Designing a minibinder against an HTH AsnC-type protein

The target is an HTH asnC-type domain-containing protein from Actinomycetota.

Target sequence: MDALDDAILRELTADARVPFRELGERVGLSANAAAARVRRMQSDGTIRGFTVVRGSSAGSSAAGLEVFVEVRLADGTTNEAFTAALSSGFDEVLDAVHVTGGYDYLLHAVVRDPAALDALVRRLKRAAGAAQTFTRLALRGT

Starting binder: RIRYRYPDPDGRTYRFRNGRLEESLLADSARVRDGRVTVVADGRTYTLRLLAGVRDDDNPLFFAVPEDDSDPDLTFILQITRDEAYLYKYRAR

Modelled complex:
Amino acid sequence: MDALDDAILRELTADARVPFRELGERVGLSANAAAARVRRMQSDGTIRGFTVVRGSSAGSSAAGLEVFVEVRLADGTTNEAFTAALSSGFDEVLDAVHVTGGYDYLLHAVVRDPAALDALVRRLKRAAGAAQTFTRLALRGT
Amino acid sequence: RIRYRYPDPDGRTYRFRNGRLEESLLADSARVRDGRVTVVADGRTYTLRLLAGVRDDDNPLFFAVPEDDSDPDLTFILQITRDEAYLYKYRAR
């Protein structure tokens, strides 16, 4: 990672759709040199991918619950077993972070309704090795 | 370290739109029984019809509505922790 790679990353963070010619002009490279650097960063994992930030739709937001779940693992559940279980069957879980303090993981999840939330909690305990879950419902926009 | 995203084969991420919190109260007492949620807070008694419970969580959550159908978008959320109970007057979207 050098100063030109950093400059390219800053430009792509601001505008991922910038053409390589323009990207090169902004960072002092030819279009081909900029493209080669971007391809290398994709291939070596420096750039993992590109995404879009979607606007909310009124119908979608009316149906959902956003939660943060503190998880304490059951005795004998390894971190590797927990994370493997999450990756195989918990599409509701947007992010899972191992944390310091009185619990092991903080999960960020979205579920359709209260029944789906209760089912998620049960599945964490039955299938992923969670001993305790402490759910916080996000009340955004207050 | 494992990072999980909302399922999206194109790498898209959805952000949840929240409802609106109209009131947040520390309960003096709370009870969930026979399809009813009863909460005393701020010198008032709230008698609500239970819609759903998230009972397996270690801080259980209960979703309830007014017994009279006067405000169909209004939901009350009762959360019971080890030490306290909280009532939230929440307008879902």

All structures and binding changes here are computed predictions, not laboratory measurements.

Problem: Y14F and R55P alter two binder loops. Tyr14 has no lasting target contact, while Arg55's backbone hydrogen-bonds to target Asp118. Is this variant predicted to bind more tightly than the starting design?

Solution: Yes, more tightly, and it becomes the running best. Phe14 rests against target Pro114 and forms a backbone hydrogen bond with Gly64, while Pro55 only grazes Asp118. Added nonpolar contact or a stiffer loop may help, but neither replacement can be credited alone.

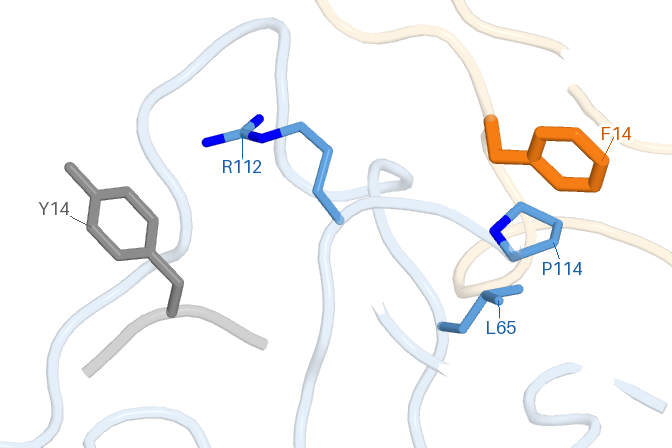
Y14F beside target Leu65, Arg112 and Pro114, with the old side chain gray, the new one orange and target residues blue. These views use one predicted model apiece and draw its polar contacts as dashes; the text goes by what most predictions agree on, which may be fewer bonds.

Problem: Binder Phe63, on strand 5, lies against target Leu65, Pro114 and Leu137. Good or bad for predicted binding: F63K?

Solution: Very bad. No reliable bound arrangement emerges, probably because this nonpolar patch cannot compensate for burying lysine's charge.

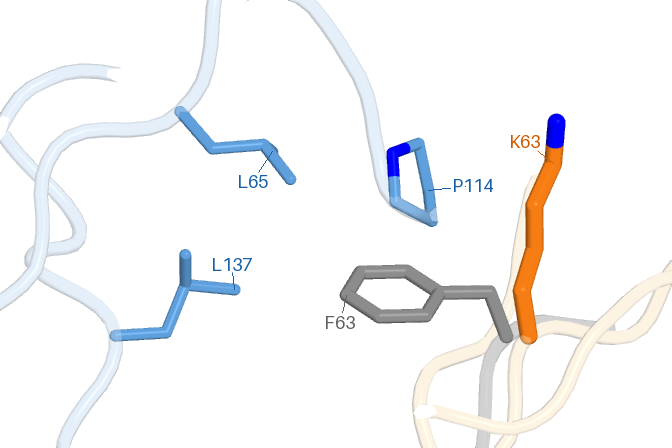
F63K with target Leu65, Pro114 and Leu137.

Problem: Binder loop residue Asp57 touches target Val121 and Phe134 and hydrogen-bonds to Thr133 and Thr135. Would D57A be worth keeping?

Solution: No, predicted binding declines. Ala57 makes no lasting contact. Its methyl group cannot form aspartate's hydrogen bonds, which likely explains the loss.

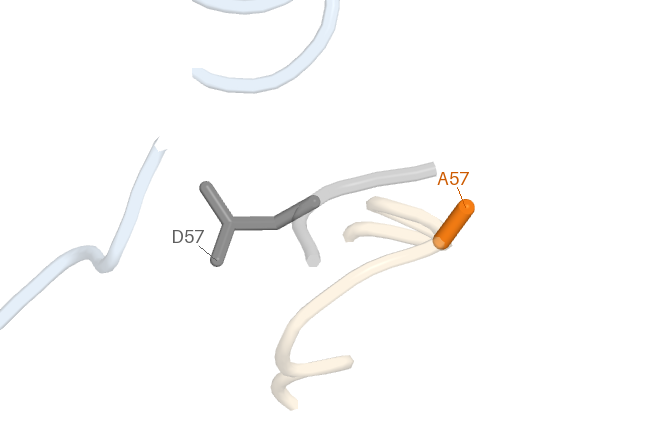
D57A, with no target residue near enough to draw.

Problem: Binder Gln79, on strand 6, hydrogen-bonds to the backbone of target Thr135. Is the Q79Y variant predicted to bind more tightly than the running best?

Solution: No, less tightly. Tyr79 bonds to the same backbone, so the contacts do not explain the decline.

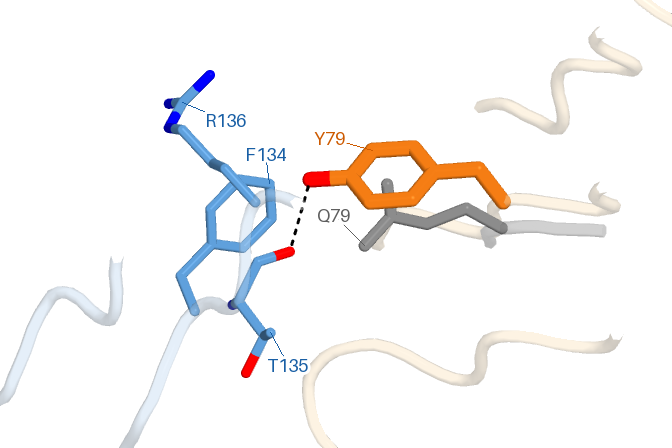
Q79Y with target Phe134, Thr135 and Arg136.

Problem: In the binder's loops, Arg12 has no stable target contact. Asp58 forms a salt bridge with target Lys125, touches Gln132 and Phe134, and hydrogen-bonds to Thr133's backbone. Good or bad for predicted binding: R12E with D58E?

Solution: Very bad. Glu12 remains unengaged, and Glu58 retains only target Gln132. The lost polar bonds are a plausible cause, though this variant cannot separate the two replacements.

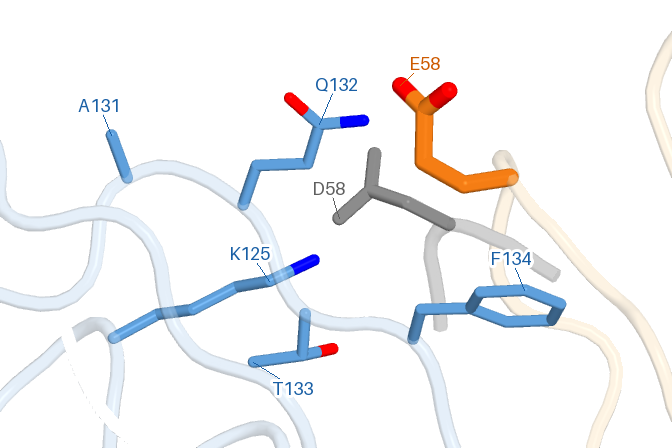
D58E with target Lys125 and Ala131 through Phe134.

Problem: Binder Leu21, on strand 1, meets target Leu139 and Thr142. Would L21Q be worth adopting?

Solution: No, modelled binding declines sharply. Gln21 scarcely reaches target Leu139, and the binder shifts. A polar amide seems a poor substitute for leucine against this hydrophobic neighbor.

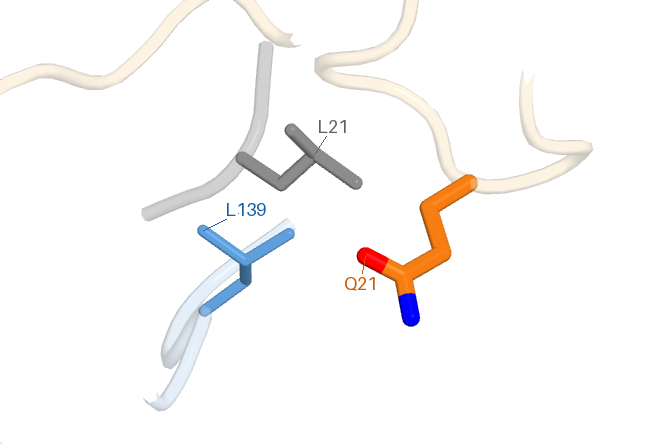
L21Q with target Leu139.

Problem: F63Y adds a hydroxyl to the binder ring that touches target Leu65, Pro114 and Leu137. Is this variant expected to bind more tightly than the running best?

Solution: No, far less tightly. Tyr63 keeps target Pro114 and Leu137 but loses Leu65, and binder Phe16 loses target Leu139. As with lysine, the patch appears to reject a polar group.

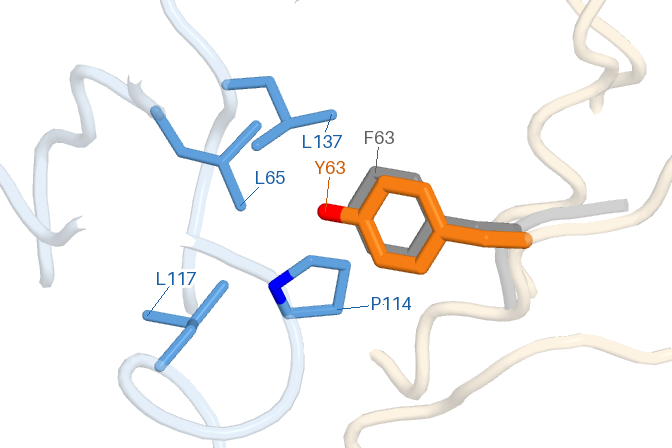
F63Y with target Leu65, Pro114, Leu117 and Leu137.

Problem: Binder loop residue Phe16 nestles against target Leu65, Leu137 and Leu139. Good or bad for predicted binding: F16E?

Solution: Very bad. The binder can no longer be placed with confidence. Glutamate presumably loses the ring's packing and brings a charge that leucines cannot satisfy.

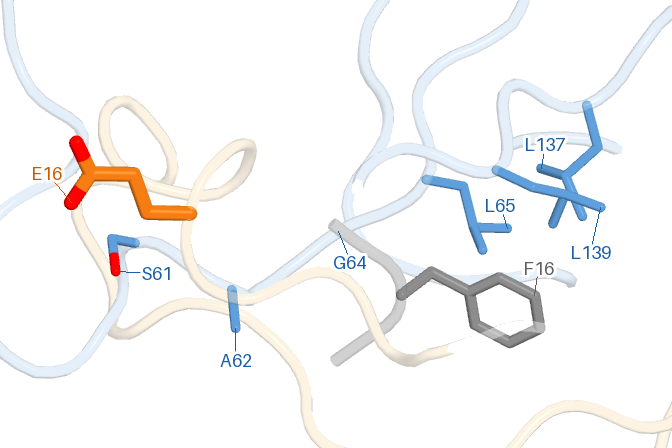
F16E with target residues including Leu65, Leu137 and Leu139.

Problem: Binder Gly53, on strand 4, just brushes target Asp118. Would G53I be worth keeping?

Solution: No, computed binding falls steeply. Ile53 finds no steady partner, while binder Asp57 and Asp58 lose target Val121 and Phe134, respectively. A branched side chain may restrict the backbone and disturb the following loop.

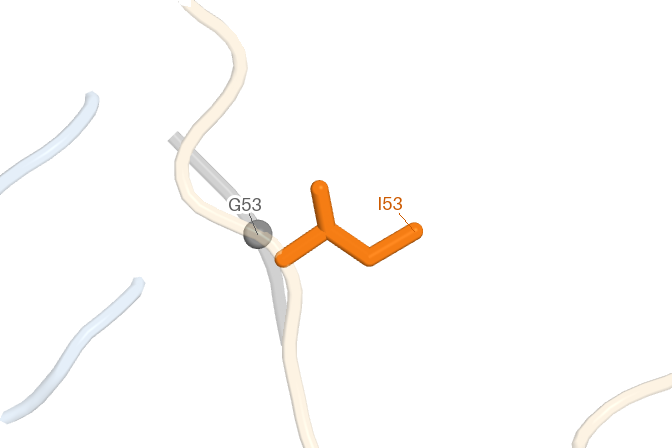
G53I, with no target residue near enough to draw.

Problem: Binder Asp57 hydrogen-bonds to target Thr133 and Thr135 and touches Val121 and Phe134, while binder Phe63 meets target Leu65, Pro114 and Leu137. Is the variant with D57N and F63V predicted to bind more tightly than the running best?

Solution: No, far less tightly. Asn57 keeps only hydrogen bonds to the threonines, and Val63 reaches only Pro114. The binder shifts, and its Asp58 loses the salt bridge to target Lys125. Valine may be too small for the patch, but either replacement could be responsible.

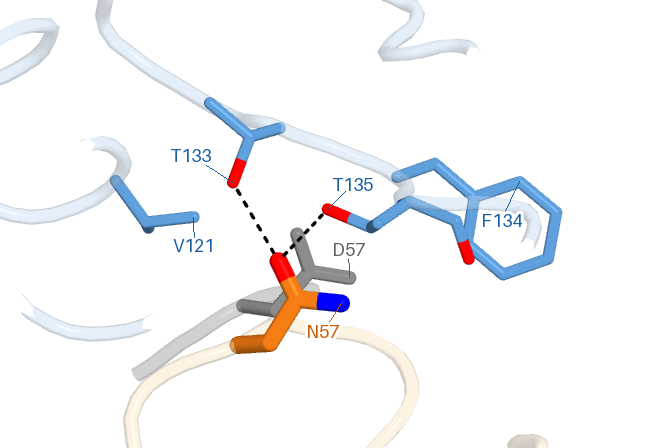
D57N with target Val121, Thr133, Phe134 and Thr135.

Problem: Binder Asp58 pairs with target Lys125 and lies along Gln132, Thr133 and Phe134. Good or bad for predicted binding: D58E alone?

Solution: Very bad, even without R12E. Glu58 touches target Gln132 and Thr133 and keeps the backbone-to-backbone bond, but the salt bridge and side-chain hydrogen bond vanish as the binder shifts. With charge unchanged, the extra methylene probably misplaces the carboxylate.

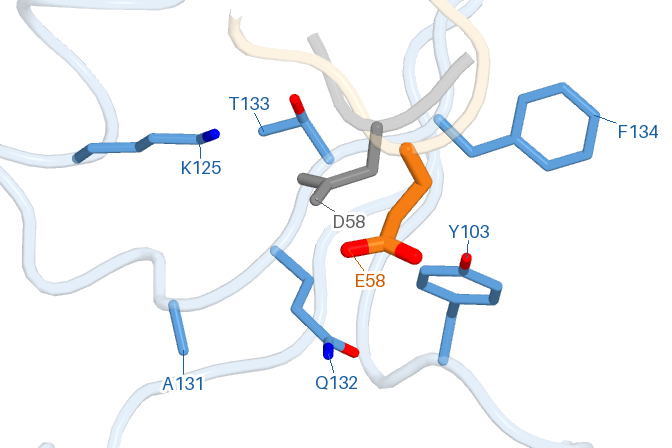
D58E with target Tyr103, Lys125 and Ala131 through Phe134.

Problem: Binder Ala30, on strand 2, makes no lasting target contact. Would A30V be worth adopting?

Solution: Yes, predicted binding improves, and this becomes the running best. Val30 also stays off the target, so the effect is presumably indirect. Binder Arg17 trades target Ala62 for Arg140, binder Asn18 gains a backbone hydrogen bond with Arg140, and Pro55 settles against target Asp118. Binder Phe14 loses its bond to target Gly64.

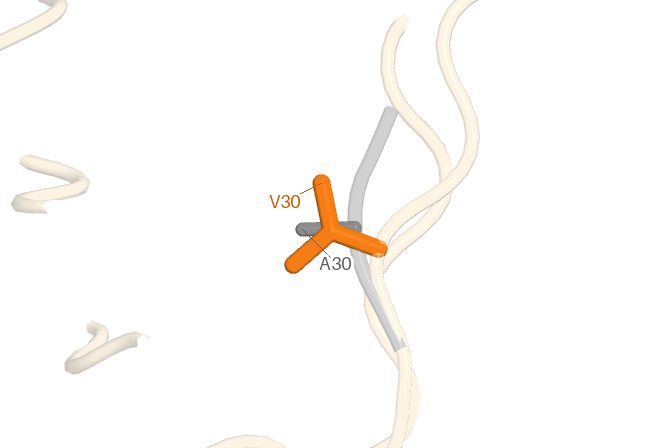
A30V, with no target residue near enough to draw.

Problem: Binder loop residue Asn59 touches target Phe134, and Ile77, on binder strand 6, touches target Leu137. Good or bad for predicted binding: N59D with I77E?

Solution: Very bad. No dependable complex is predicted. Both replacements put negative charge beside nonpolar residues, a likely penalty, though their separate shares are unknown.

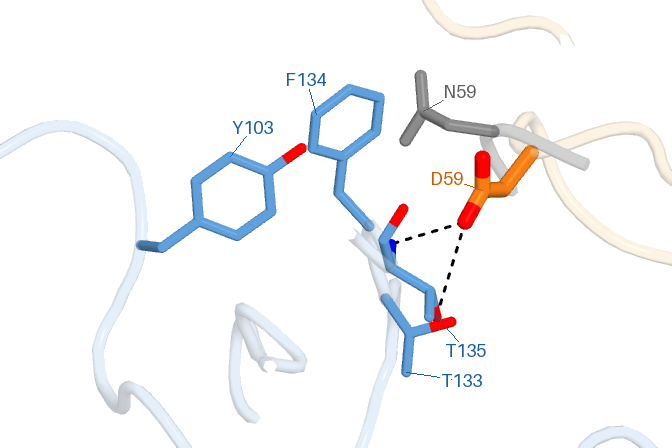
N59D with target Tyr103, Thr133, Phe134 and Thr135.

Problem: Binder Leu51, on strand 4, has no steady partner on the target. Is the L51V variant predicted to bind more tightly than the running best?

Solution: Yes, more tightly, and it is carried forward. Val51 has no partner either, but binder Leu61 gains target Leu137, binder Thr81 gains target Phe134, and Asp58's backbone adds a hydrogen bond to target Thr133. Valine suits strands and may help position the binding face.

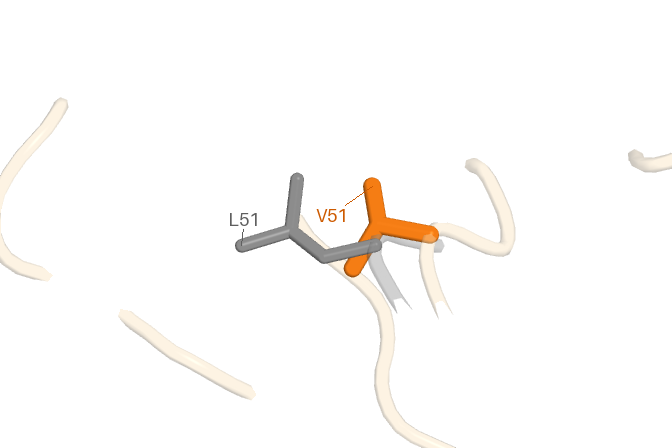
L51V, with no target residue near enough to draw.

Problem: Binder Phe16 touches target Leu65, Leu137 and Leu139, and now shares a backbone hydrogen bond with Arg140. Would F16Y be worth keeping?

Solution: No, modelled binding declines sharply. Tyr16 retains only target Leu65, and binder Asn18 loses its bond to target Arg140. Together with F16E, this suggests that the leucine cluster tolerates polarity poorly.

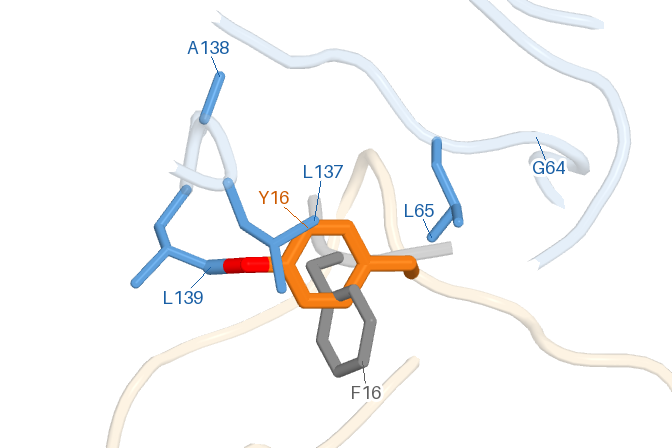
F16Y with target Gly64, Leu65, Leu137, Ala138 and Leu139.

Problem: Binder loop residue Asp56 forms a salt bridge with target Arg122 but sits near the like-charged Asp118, and its backbone bonds to target Asp118 and Lys125. Is the D56Q variant expected to bind more tightly than the running best?

Solution: No, less tightly. Gln56 keeps the backbone bonds and adds contact with target Val121, but loses the salt bridge. That attraction apparently outweighs the repulsion removed.

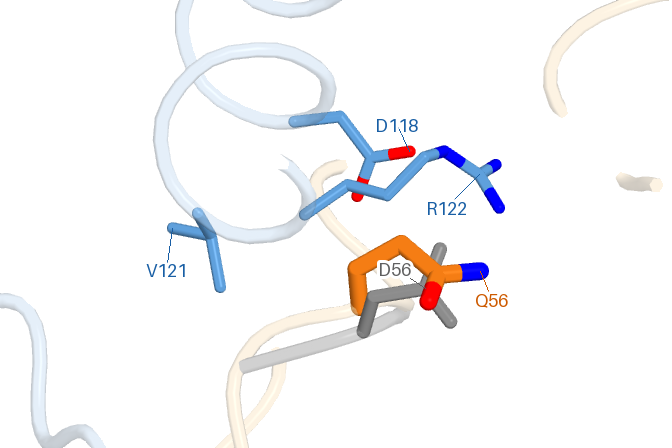
D56Q with target Asp118, Val121 and Arg122.

The best design carries Y14F, A30V, L51V and R55P, and is predicted to bind far better than the start, with a confidently modelled interface.

Final binder: RIRYRYPDPDGRTFRFRNGRLEESLLADSVRVRDGRVTVVADGRTYTLRLVAGVPDDDNPLFFAVPEDDSDPDLTFILQITRDEAYLYKYRAR

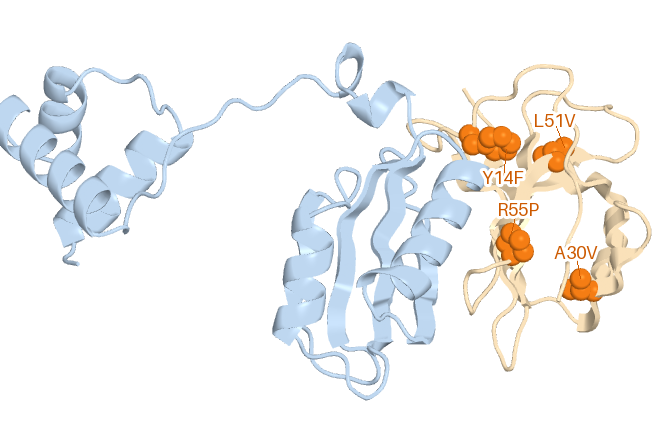
The final complex, with the target pale blue, the binder pale orange and side chains that differ from the start as orange spheres.

The predictions favor a binder that covers target Leu65, Pro114, Leu137 and Leu139 with nonpolar side chains: phenylalanine at binder positions 16 and 63 and leucine at 21, supported by Phe14, Leu61 and Ile77. They also favor aspartates at binder positions 56 to 58, the outer two pairing with target Arg122 and Lys125 and the middle one hydrogen-bonding to Thr133 and Thr135. Valines at binder positions 30 and 51 appear to help indirectly.

They disfavor charge or even an added hydroxyl on the binder's side of the leucine cluster, a longer acid at 58, neutral replacements for Asp56 or Asp57, and added bulk in place of Gly53 or Gln79.